# Side-chain preferences of a nanobody against a transcriptional regulator

The target is a transcriptional regulator, or possibly one domain of it: MKNKAIEKAISIVGSQQLLAKRCGRSQPTVCDWLYGKNKVPVECVLRIVFATDGAVKAHEIRPDLPDLFPHPKGKSHAPDTQHTEVE

The starting binder is a nanobody, numbered sequentially along its chain: QVQLVESGGGLVQAGGSLRLSCAASGFTYPIYAMAWYRQAPGKQRELVAAIINDGIAYYADFVKGRFTISRGNAKNTVYLQMNSLSVEDTAVYYCATLERLRRGKYSFYWGQGTQVTVSS

Predicted starting complex, target first:
């Protein structure tokens, strides 16, 4: 199953190779994101949002990280601690 | 020990401007990204703006060109220039940093926040 956020990003940017270039990554890495083999690294999330001029949202790329990328309709609190580790 | 110290908040009339500052210290590894979040009472916390180490900046849709995020020339410092403020911008603003530890591993840190209050 394809990752819908990454598929949309590829369509907007034009190709997997172009999206990879915008992220400082290889085309095979983007292919792995597209097919769900790897999660998008946190450092690439905002690069993808920027590359798509905001059409793809950060919370769509990494919905598992609501502390970093809150969903607009979600209920969020200030973090319980000043620190968390992420991938 | 890691510290994030926000400053520059306060009371301002609608249409006014504020500049928020955040000084980050105590990190062992390079800071990859710095960001501003905000949360008003009873509302969801929102990402306002972020800047990554190569200078790419992100802004939430509600910013509408009114805010600018920038890095200081020295040390791990980030600013948020907020112009054309409205009462809807009233919130606690939090500085945040993303420290790049190693190979795909990061530490995410939050400050204690600075209050911004916009009166009509």
């Amino acid at each position: 199953m394809k990752n819908k956020a990454i598929e949309k990003a590829i369509s907007i940017v034009g190709s997997q190779q172009l999206l990879a270039k915008r992220c400082g990554r290889s085309q095979p890495t983007v292919c792995d994101w597209l097919y769900g083999k790897n999660k998008v690294p946190v450092e690439c999330v905002l690069r993808i949002v920027f590359a798509t001029d905001g059409a793809v949202k950060a919370h769509e790329i990494r919905p598992d990280l609501p502390d970093l990328f809150p969903h607009p309709k979600g209920k969020s609190h200030a973090p319980d601690t000043q620190h968390t580790e992420v991938e | 020990q890691v510290q994030l110290v926000e400053s520059g908040g306060g009371l301002v009339q609608a249409g006014g401007s504020l500049r928020l500052s955040c000084a980050a210290s105590g990190f062992t590894y390079p800071i990859y990204a710095m960001a501003w979040y905000r949360q008003a009472p009873g509302k969801q916390r929102e990402l306002v703006a972020a800047i990554i180490n190569d200078g790419i900046a992100y802004y939430a849709d509600f910013v509408k060109g009114r805010f600018t995020i920038s890095r200081g020339n020295a040390k791990n410092t980030v600013y948020l220039q907020m112009n054309s403020l409205s009462v809807e911008d009233t919130a606690v603003y939090y500085c945040a940093t993303l420290e790049r530890l190693r190979r795909g591993k990061y530490s995410f840190y939050w400050g204690q926040g600075t209050q911004v209050t916009v009166s009509s």

Every structure and every effect on binding described here is computed by a predictive model, and none is measured.

## CDR3 and the target's C-terminal strand

The first mutant, G104F, puts a large aromatic ring in the binder's CDR3, where the original glycine only grazes target V86 and E87. The change is predicted to destabilize the complex, so the starting design remains the parent, the best design so far and the basis of the next mutant. F104 does find a partner in target P41, but the contact brings no net benefit. Glycine allows backbone shapes that other residues adopt with difficulty, and losing that freedom may cost more than the ring repays.

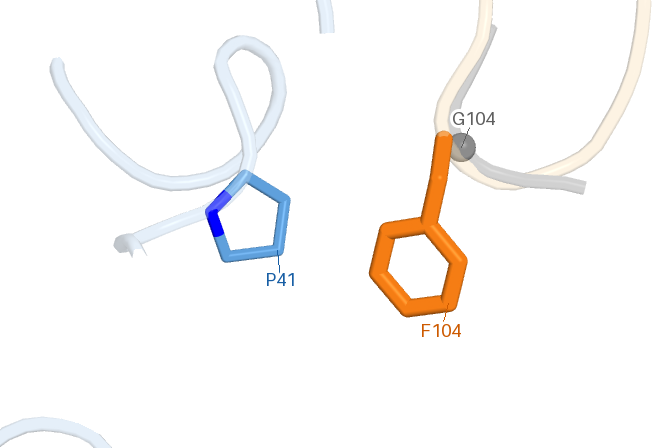
G104F is shown with target P41, with the old side chain in gray, the new one in orange and the target in blue. Here and below, any dashes link polar atoms that lie close in one sampled model; the text goes by what most predictions agree on, which may be fewer bonds.

Further along CDR3, F108Q replaces a hydrophobic ring with a polar amide. In the parent, F108 rests against target L68 and T84, and its backbone forms a hydrogen bond with the backbone of T84. Computed binding goes down sharply, and F108 is retained. The mutant cannot be placed reliably on the target, so its contacts are unknown. A plausible reading is that glutamine gives up its contact with water beside the hydrophobic L68 without finding a polar partner in return.

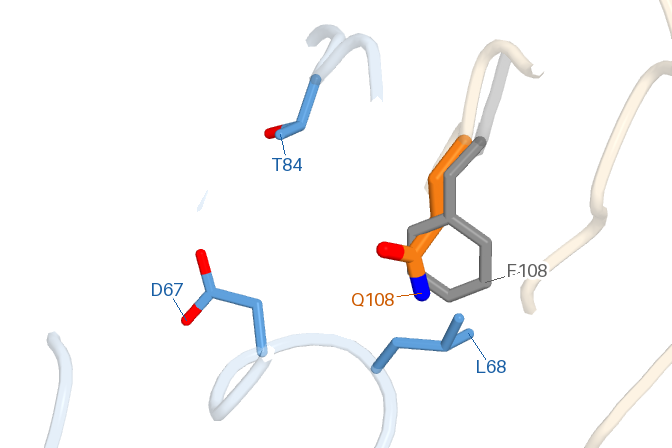
F108Q is shown with target D67, L68 and T84.

## CDR2 and the hydrophobic side of the target helix

A57F enlarges a CDR2 alanine that lies at the very edge of contact with target F50. The mutant scores about level with the parent and is not carried forward. Although binder I52 picks up a contact with target L46, the new phenylalanine engages F50 hardly more than alanine does. The position appears to have room for a ring, but this ring adds little packing.

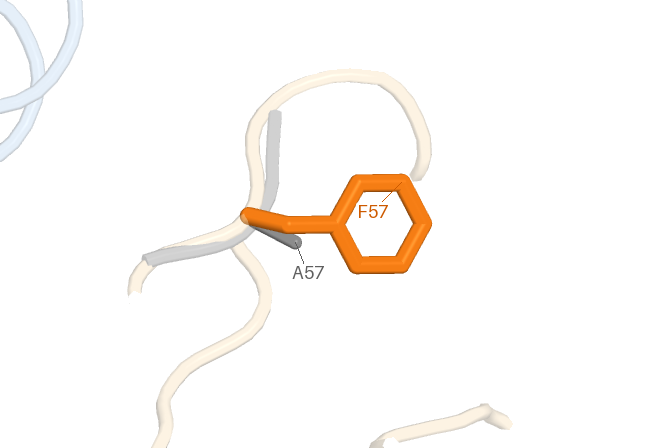
A57F is shown alone, with no target residue near enough to be drawn.

At the next position, Y58L exchanges a tyrosine that lies against target L46 and V49 for a smaller, aliphatic residue. The change is predicted to be harmless but offers no gain, and the parent stands. L58 keeps the contact with L46 and trades V49 for F50. Elsewhere, binder I52 gains target L46, while binder F108 loses its packing against target T84. One set of hydrophobic contacts seems to substitute for another, which suggests that neither the ring nor the hydroxyl is essential at position 58.

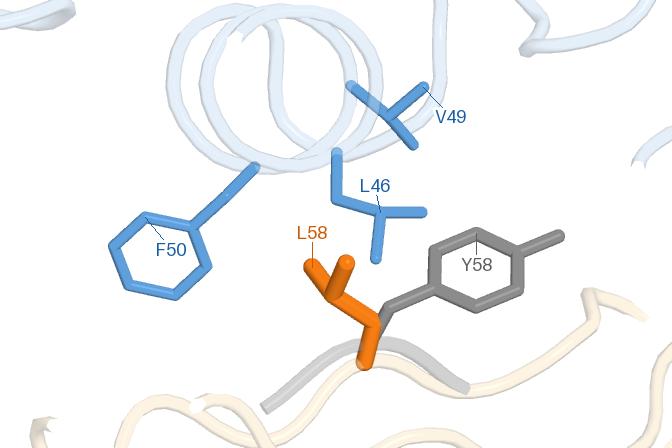
Y58L is shown with target L46, V49 and F50.

## The CDR3 aromatics and CDR2 position 52

Y106L/F108D alters two aromatic residues of CDR3 together. Y106 contacts target V42, E43 and E87, hydrogen bonds to E43, and pairs its backbone with that of V86. F108 covers target L68 and T84 and pairs with the T84 backbone. The mutant scores far below the parent and is discarded. No dependable bound arrangement emerges. A negative charge beside the hydrophobic L68 and acidic D67 of the target is probably unfavorable, in keeping with F108Q, but its effect cannot be separated from the loss of the tyrosine.

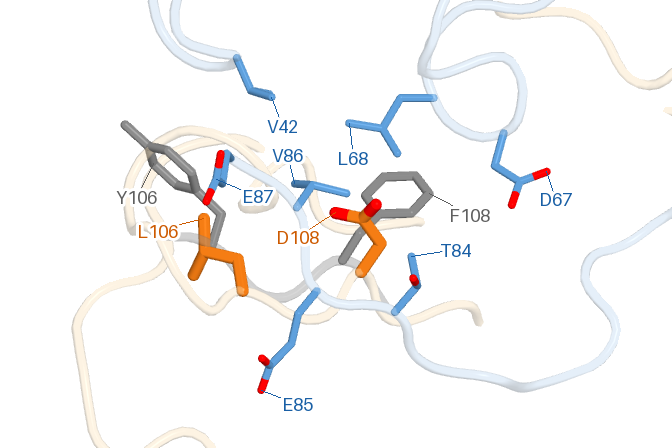
Y106L/F108D is laid onto the parent's pose, with target V42, D67, L68 and T84 through E87.

Y109Q removes another CDR3 ring, one that leans on target H83. Computed binding is essentially unchanged, and the tyrosine stays. Q109 still lies against H83, while binder L101 gains a contact with target E85 and binder F108 stops packing against target T84. The same amide is thus received very differently at adjacent positions. Neighboring side chains in a strand point to opposite faces, and the face bearing H83 probably tolerates polarity better than the one near L68.

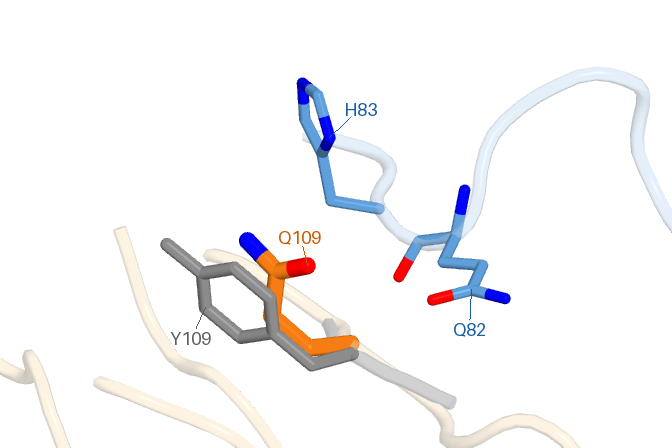
Y109Q is shown with target Q82 and H83.

I52L/F108A combines a change of branching in CDR2, where I52 sits against target R47, with removal of the CDR3 ring that contacts target L68 and T84. This mutant is predicted to bind more tightly, and it becomes the parent with both changes carried forward. L52 still contacts R47. A108 gives up the ring's packing but preserves the backbone hydrogen bond to T84, and the binder's framework residue W110 now reaches L68.

Neither change is tested alone, so neither can take the credit. The result does show that the ring at position 108 is dispensable in this combination. The earlier losses with glutamine and aspartate may therefore reflect polarity more than size, with a small nonpolar residue leaving the backbone pairing intact and making room for W110.

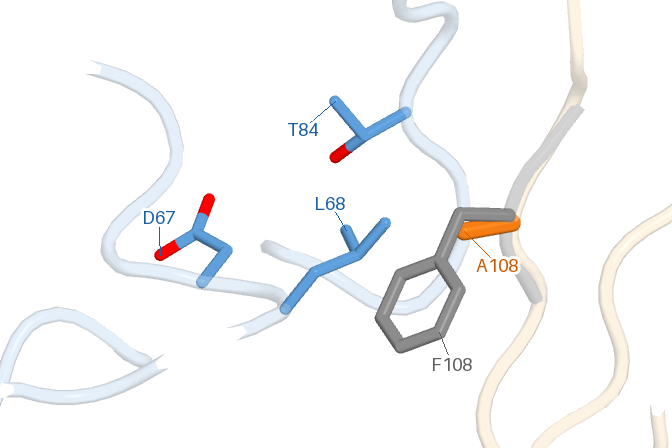
The F108A change is shown with target D67, L68 and T84.

## Charge in CDR2 and CDR3

N53D places a negative charge in CDR2, at an asparagine that makes only marginal contact with target R47. The change is predicted to be neutral and is not adopted. D53 does form a salt bridge with R47. That arginine already pairs with binder D54 in the starting design, however, and a further carboxylate may gain no more than it pays in lost hydration and repulsion from its neighbor.

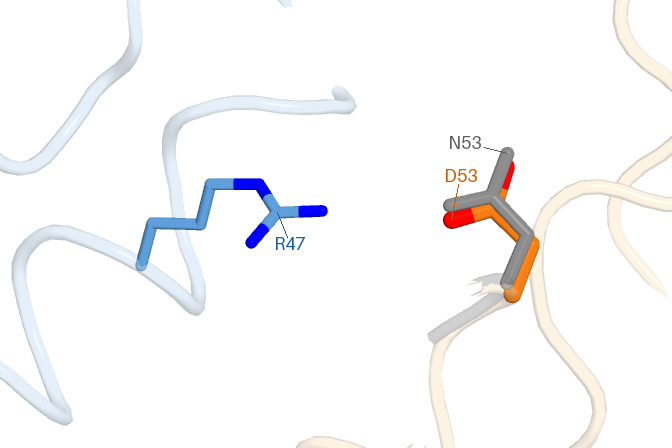
N53D is shown with target R47.

I56E/Y58R introduces charges at two other CDR2 positions. I56 lies against target F50, and Y58 against target L46 and V49. The pair is predicted to destabilize the complex severely, leaving the parent in place. The model finds no trustworthy placement for the mutant. Since leucine is tolerated at position 58, the likely difficulty is that charged groups now face a hydrophobic patch of the helix, although the share of each change is unknown.

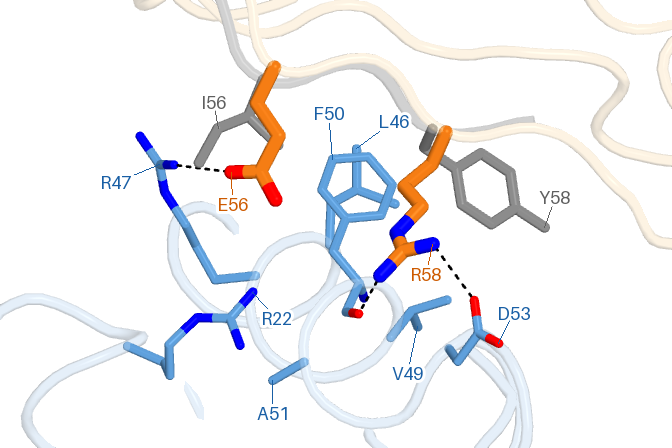
I56E/Y58R is shown with nearby target residues, including L46, R47, V49 and F50.

N53E returns to the asparagine on the fringe of target R47, this time with a longer acidic side chain. The mutant scores about the same as the parent, which keeps N53. Unlike aspartate, E53 makes no persistent contact with the target. The two acids fare alike with or without a salt bridge, so position 53 appears to contribute little.

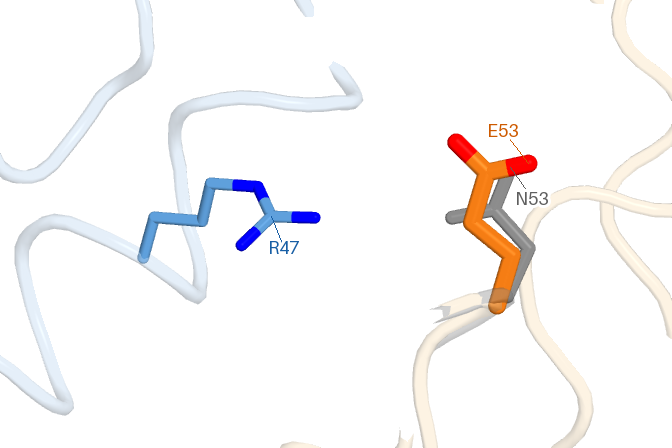
N53E is shown with target R47.

In CDR3, K105I replaces a flexible, positive side chain with a branched hydrophobic one. The lysine forms a salt bridge with target E85 in the starting design, although in the current parent it only brushes target V86 and E87. The mutant is predicted to bind more weakly and is set aside. I105 has the same glancing contacts, so these do not explain the loss. A positive charge may be useful near the acidic E85 and E87 even without a fixed pairing.

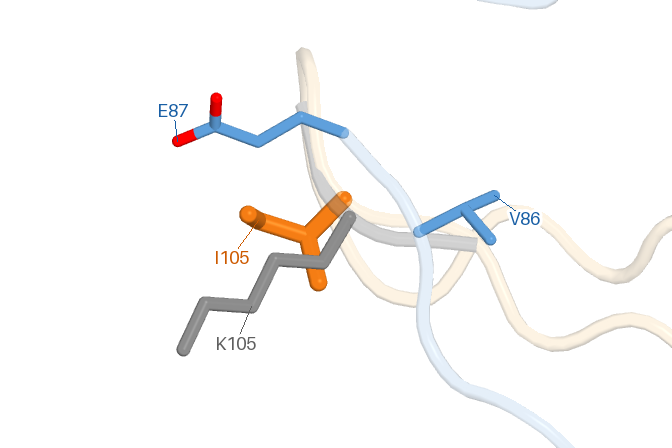
K105I is shown with target V86 and E87.

L52R puts an arginine in place of the CDR2 leucine that rests on target R47. The change is predicted to be very harmful, and leucine is retained. The resulting complex is too uncertain for its contacts to be read. Isoleucine and leucine can both lie along the hydrocarbon portion of R47, whereas a second arginine would probably crowd it and repel its charge.

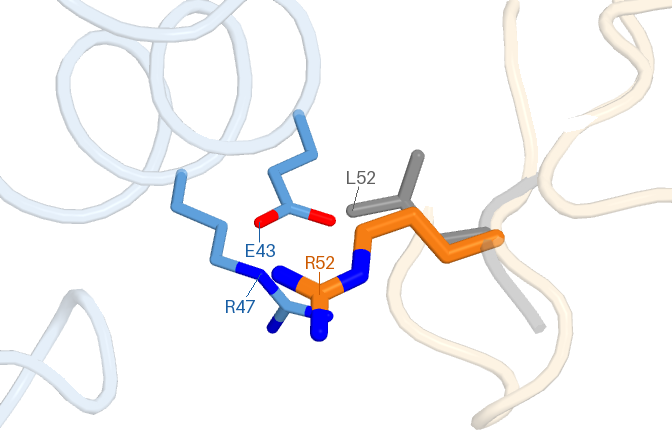
L52R is laid onto the parent's pose, with target E43 and R47.

## Packing along the target strand and around F50

S107I changes a CDR3 serine that hydrogen bonds to target H83. Computed binding holds steady, and the change is not kept. I107 presses against the same histidine, so the new packing seems roughly to compensate for the lost hydrogen bond. As with Y109Q, the surroundings of H83 accept quite different side chains.

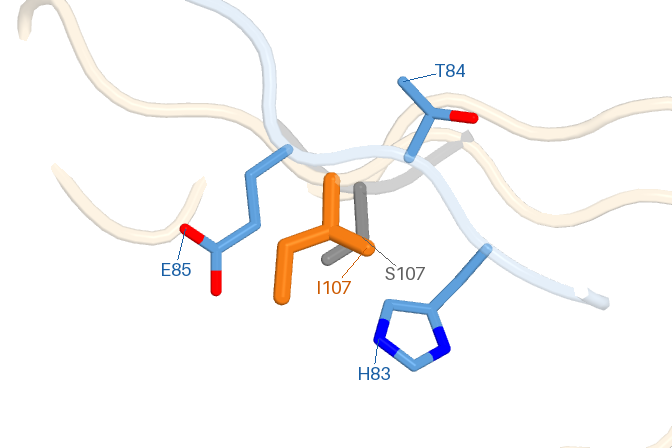
S107I is shown with target H83, T84 and E85.

A57W brings the largest aromatic side chain to the CDR2 alanine that scarcely reaches target F50. The change is predicted to stabilize the complex, and this mutant becomes the parent. W57 packs against F50, and the adjacent binder residue I56 gains a contact with target R47. The larger indole probably spans a gap that phenylalanine leaves open. That comparison is imperfect, because A57F is made in a parent lacking I52L/F108A.

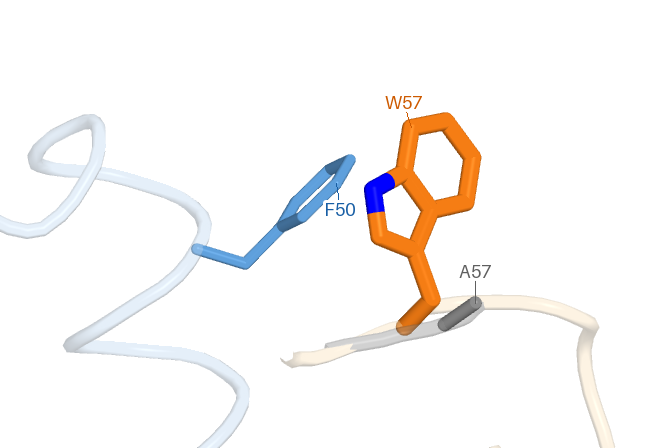
A57W is shown with target F50.

K105R keeps the positive charge of the CDR3 lysine, which in this parent forms a salt bridge with target E85. Computed binding goes up, and R105 joins the parent. The arginine preserves the salt bridge and also packs against E85. Elsewhere, binder L98 gains a contact with target L68, and Y32 in CDR1 gains one with target V42 while losing its hydrogen bond to target R47. Together with K105I, the result suggests that this position favors a positive charge, and that the broad guanidinium group offers more contact surface than lysine's amine.

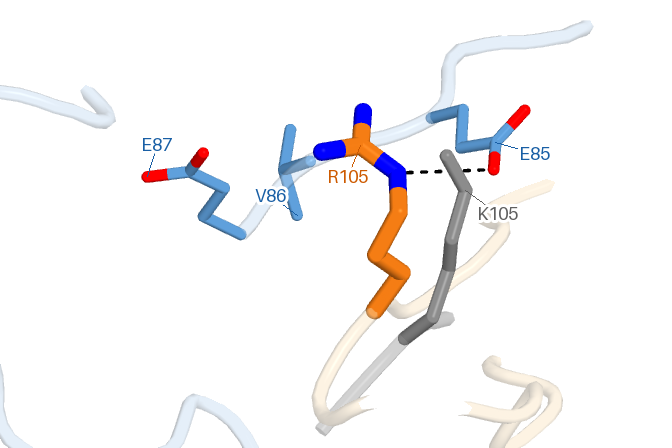
K105R is shown with target E85, V86 and E87.

I56L moves the branch point of a CDR2 side chain that lies against target R47 and F50. The mutant scores below the parent, and isoleucine is kept. L56 touches the same residues, but contacts shift elsewhere. Binder Y32 trades its packing against target V42 for hydrogen bonds to R47 and the E43 backbone, and binder L98 gains V42. Binder L52 loses target L46, and framework Q44 loses a hydrogen bond to the backbone of target H71. These mixed shifts give no clear cause, though isoleucine's shape may seat CDR2 better on the helix.

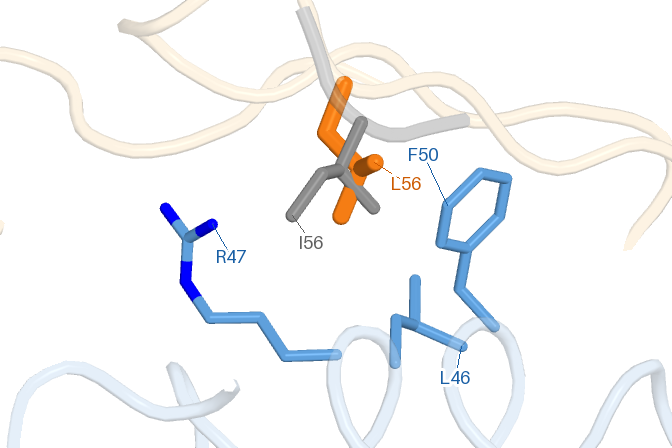
I56L is shown with target L46, R47 and F50.

## The interface as a whole

The best design carries I52L/A57W/K105R/F108A. It scores far above the starting nanobody, and its interface is modelled with confidence.

Its sequence is: QVQLVESGGGLVQAGGSLRLSCAASGFTYPIYAMAWYRQAPGKQRELVAAILNDGIWYYADFVKGRFTISRGNAKNTVYLQMNSLSVEDTAVYYCATLERLRRGRYSAYWGQGTQVTVSS

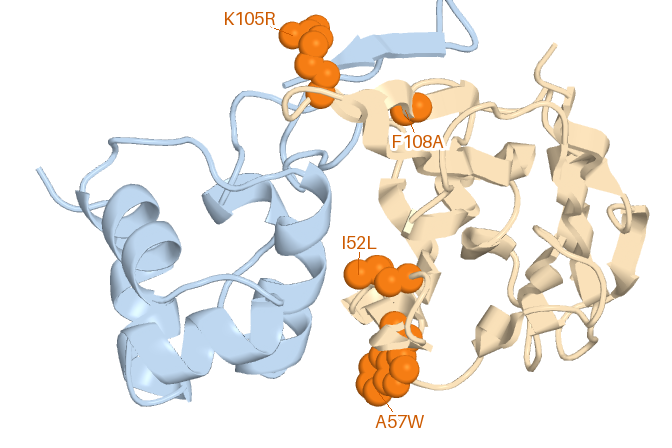
The whole complex is shown with the target in pale blue, the binder in pale orange and the side chains that differ from the start as orange spheres.

Against the target helix, the predictions favor a hydrophobic CDR2 surface covering L46, V49, F50 and the stem of R47. The preferred binder residues are an aliphatic side chain at 52, isoleucine rather than leucine at 56, tryptophan at 57, and tyrosine or leucine at 58. Salt bridges border this surface, joining binder D54, D61 and R100 to target R47, K57 and E43, respectively. Those binder residues are never varied, nor are framework Y37, Q44, R45 and W110, which meet the target loop beginning around D67, so their importance is inferred from contacts alone.

Along the target strand, the predictions favor keeping the backbone pairing of binder positions 106, 108 and 110 with target V86, T84 and Q82. Position 105 does best with arginine facing target E85. Position 108 suits a nonpolar residue, with alanine sufficient in the company of L52, and tyrosine is the cautious choice at 106. Positions 53, 107 and 109 accept the alternatives tried without benefit.

The predictions argue against a polar or acidic side chain at binder position 108, arginine at 52, charges at 56 and 58 together, isoleucine in place of the charge at 105, and a bulky ring in place of G104.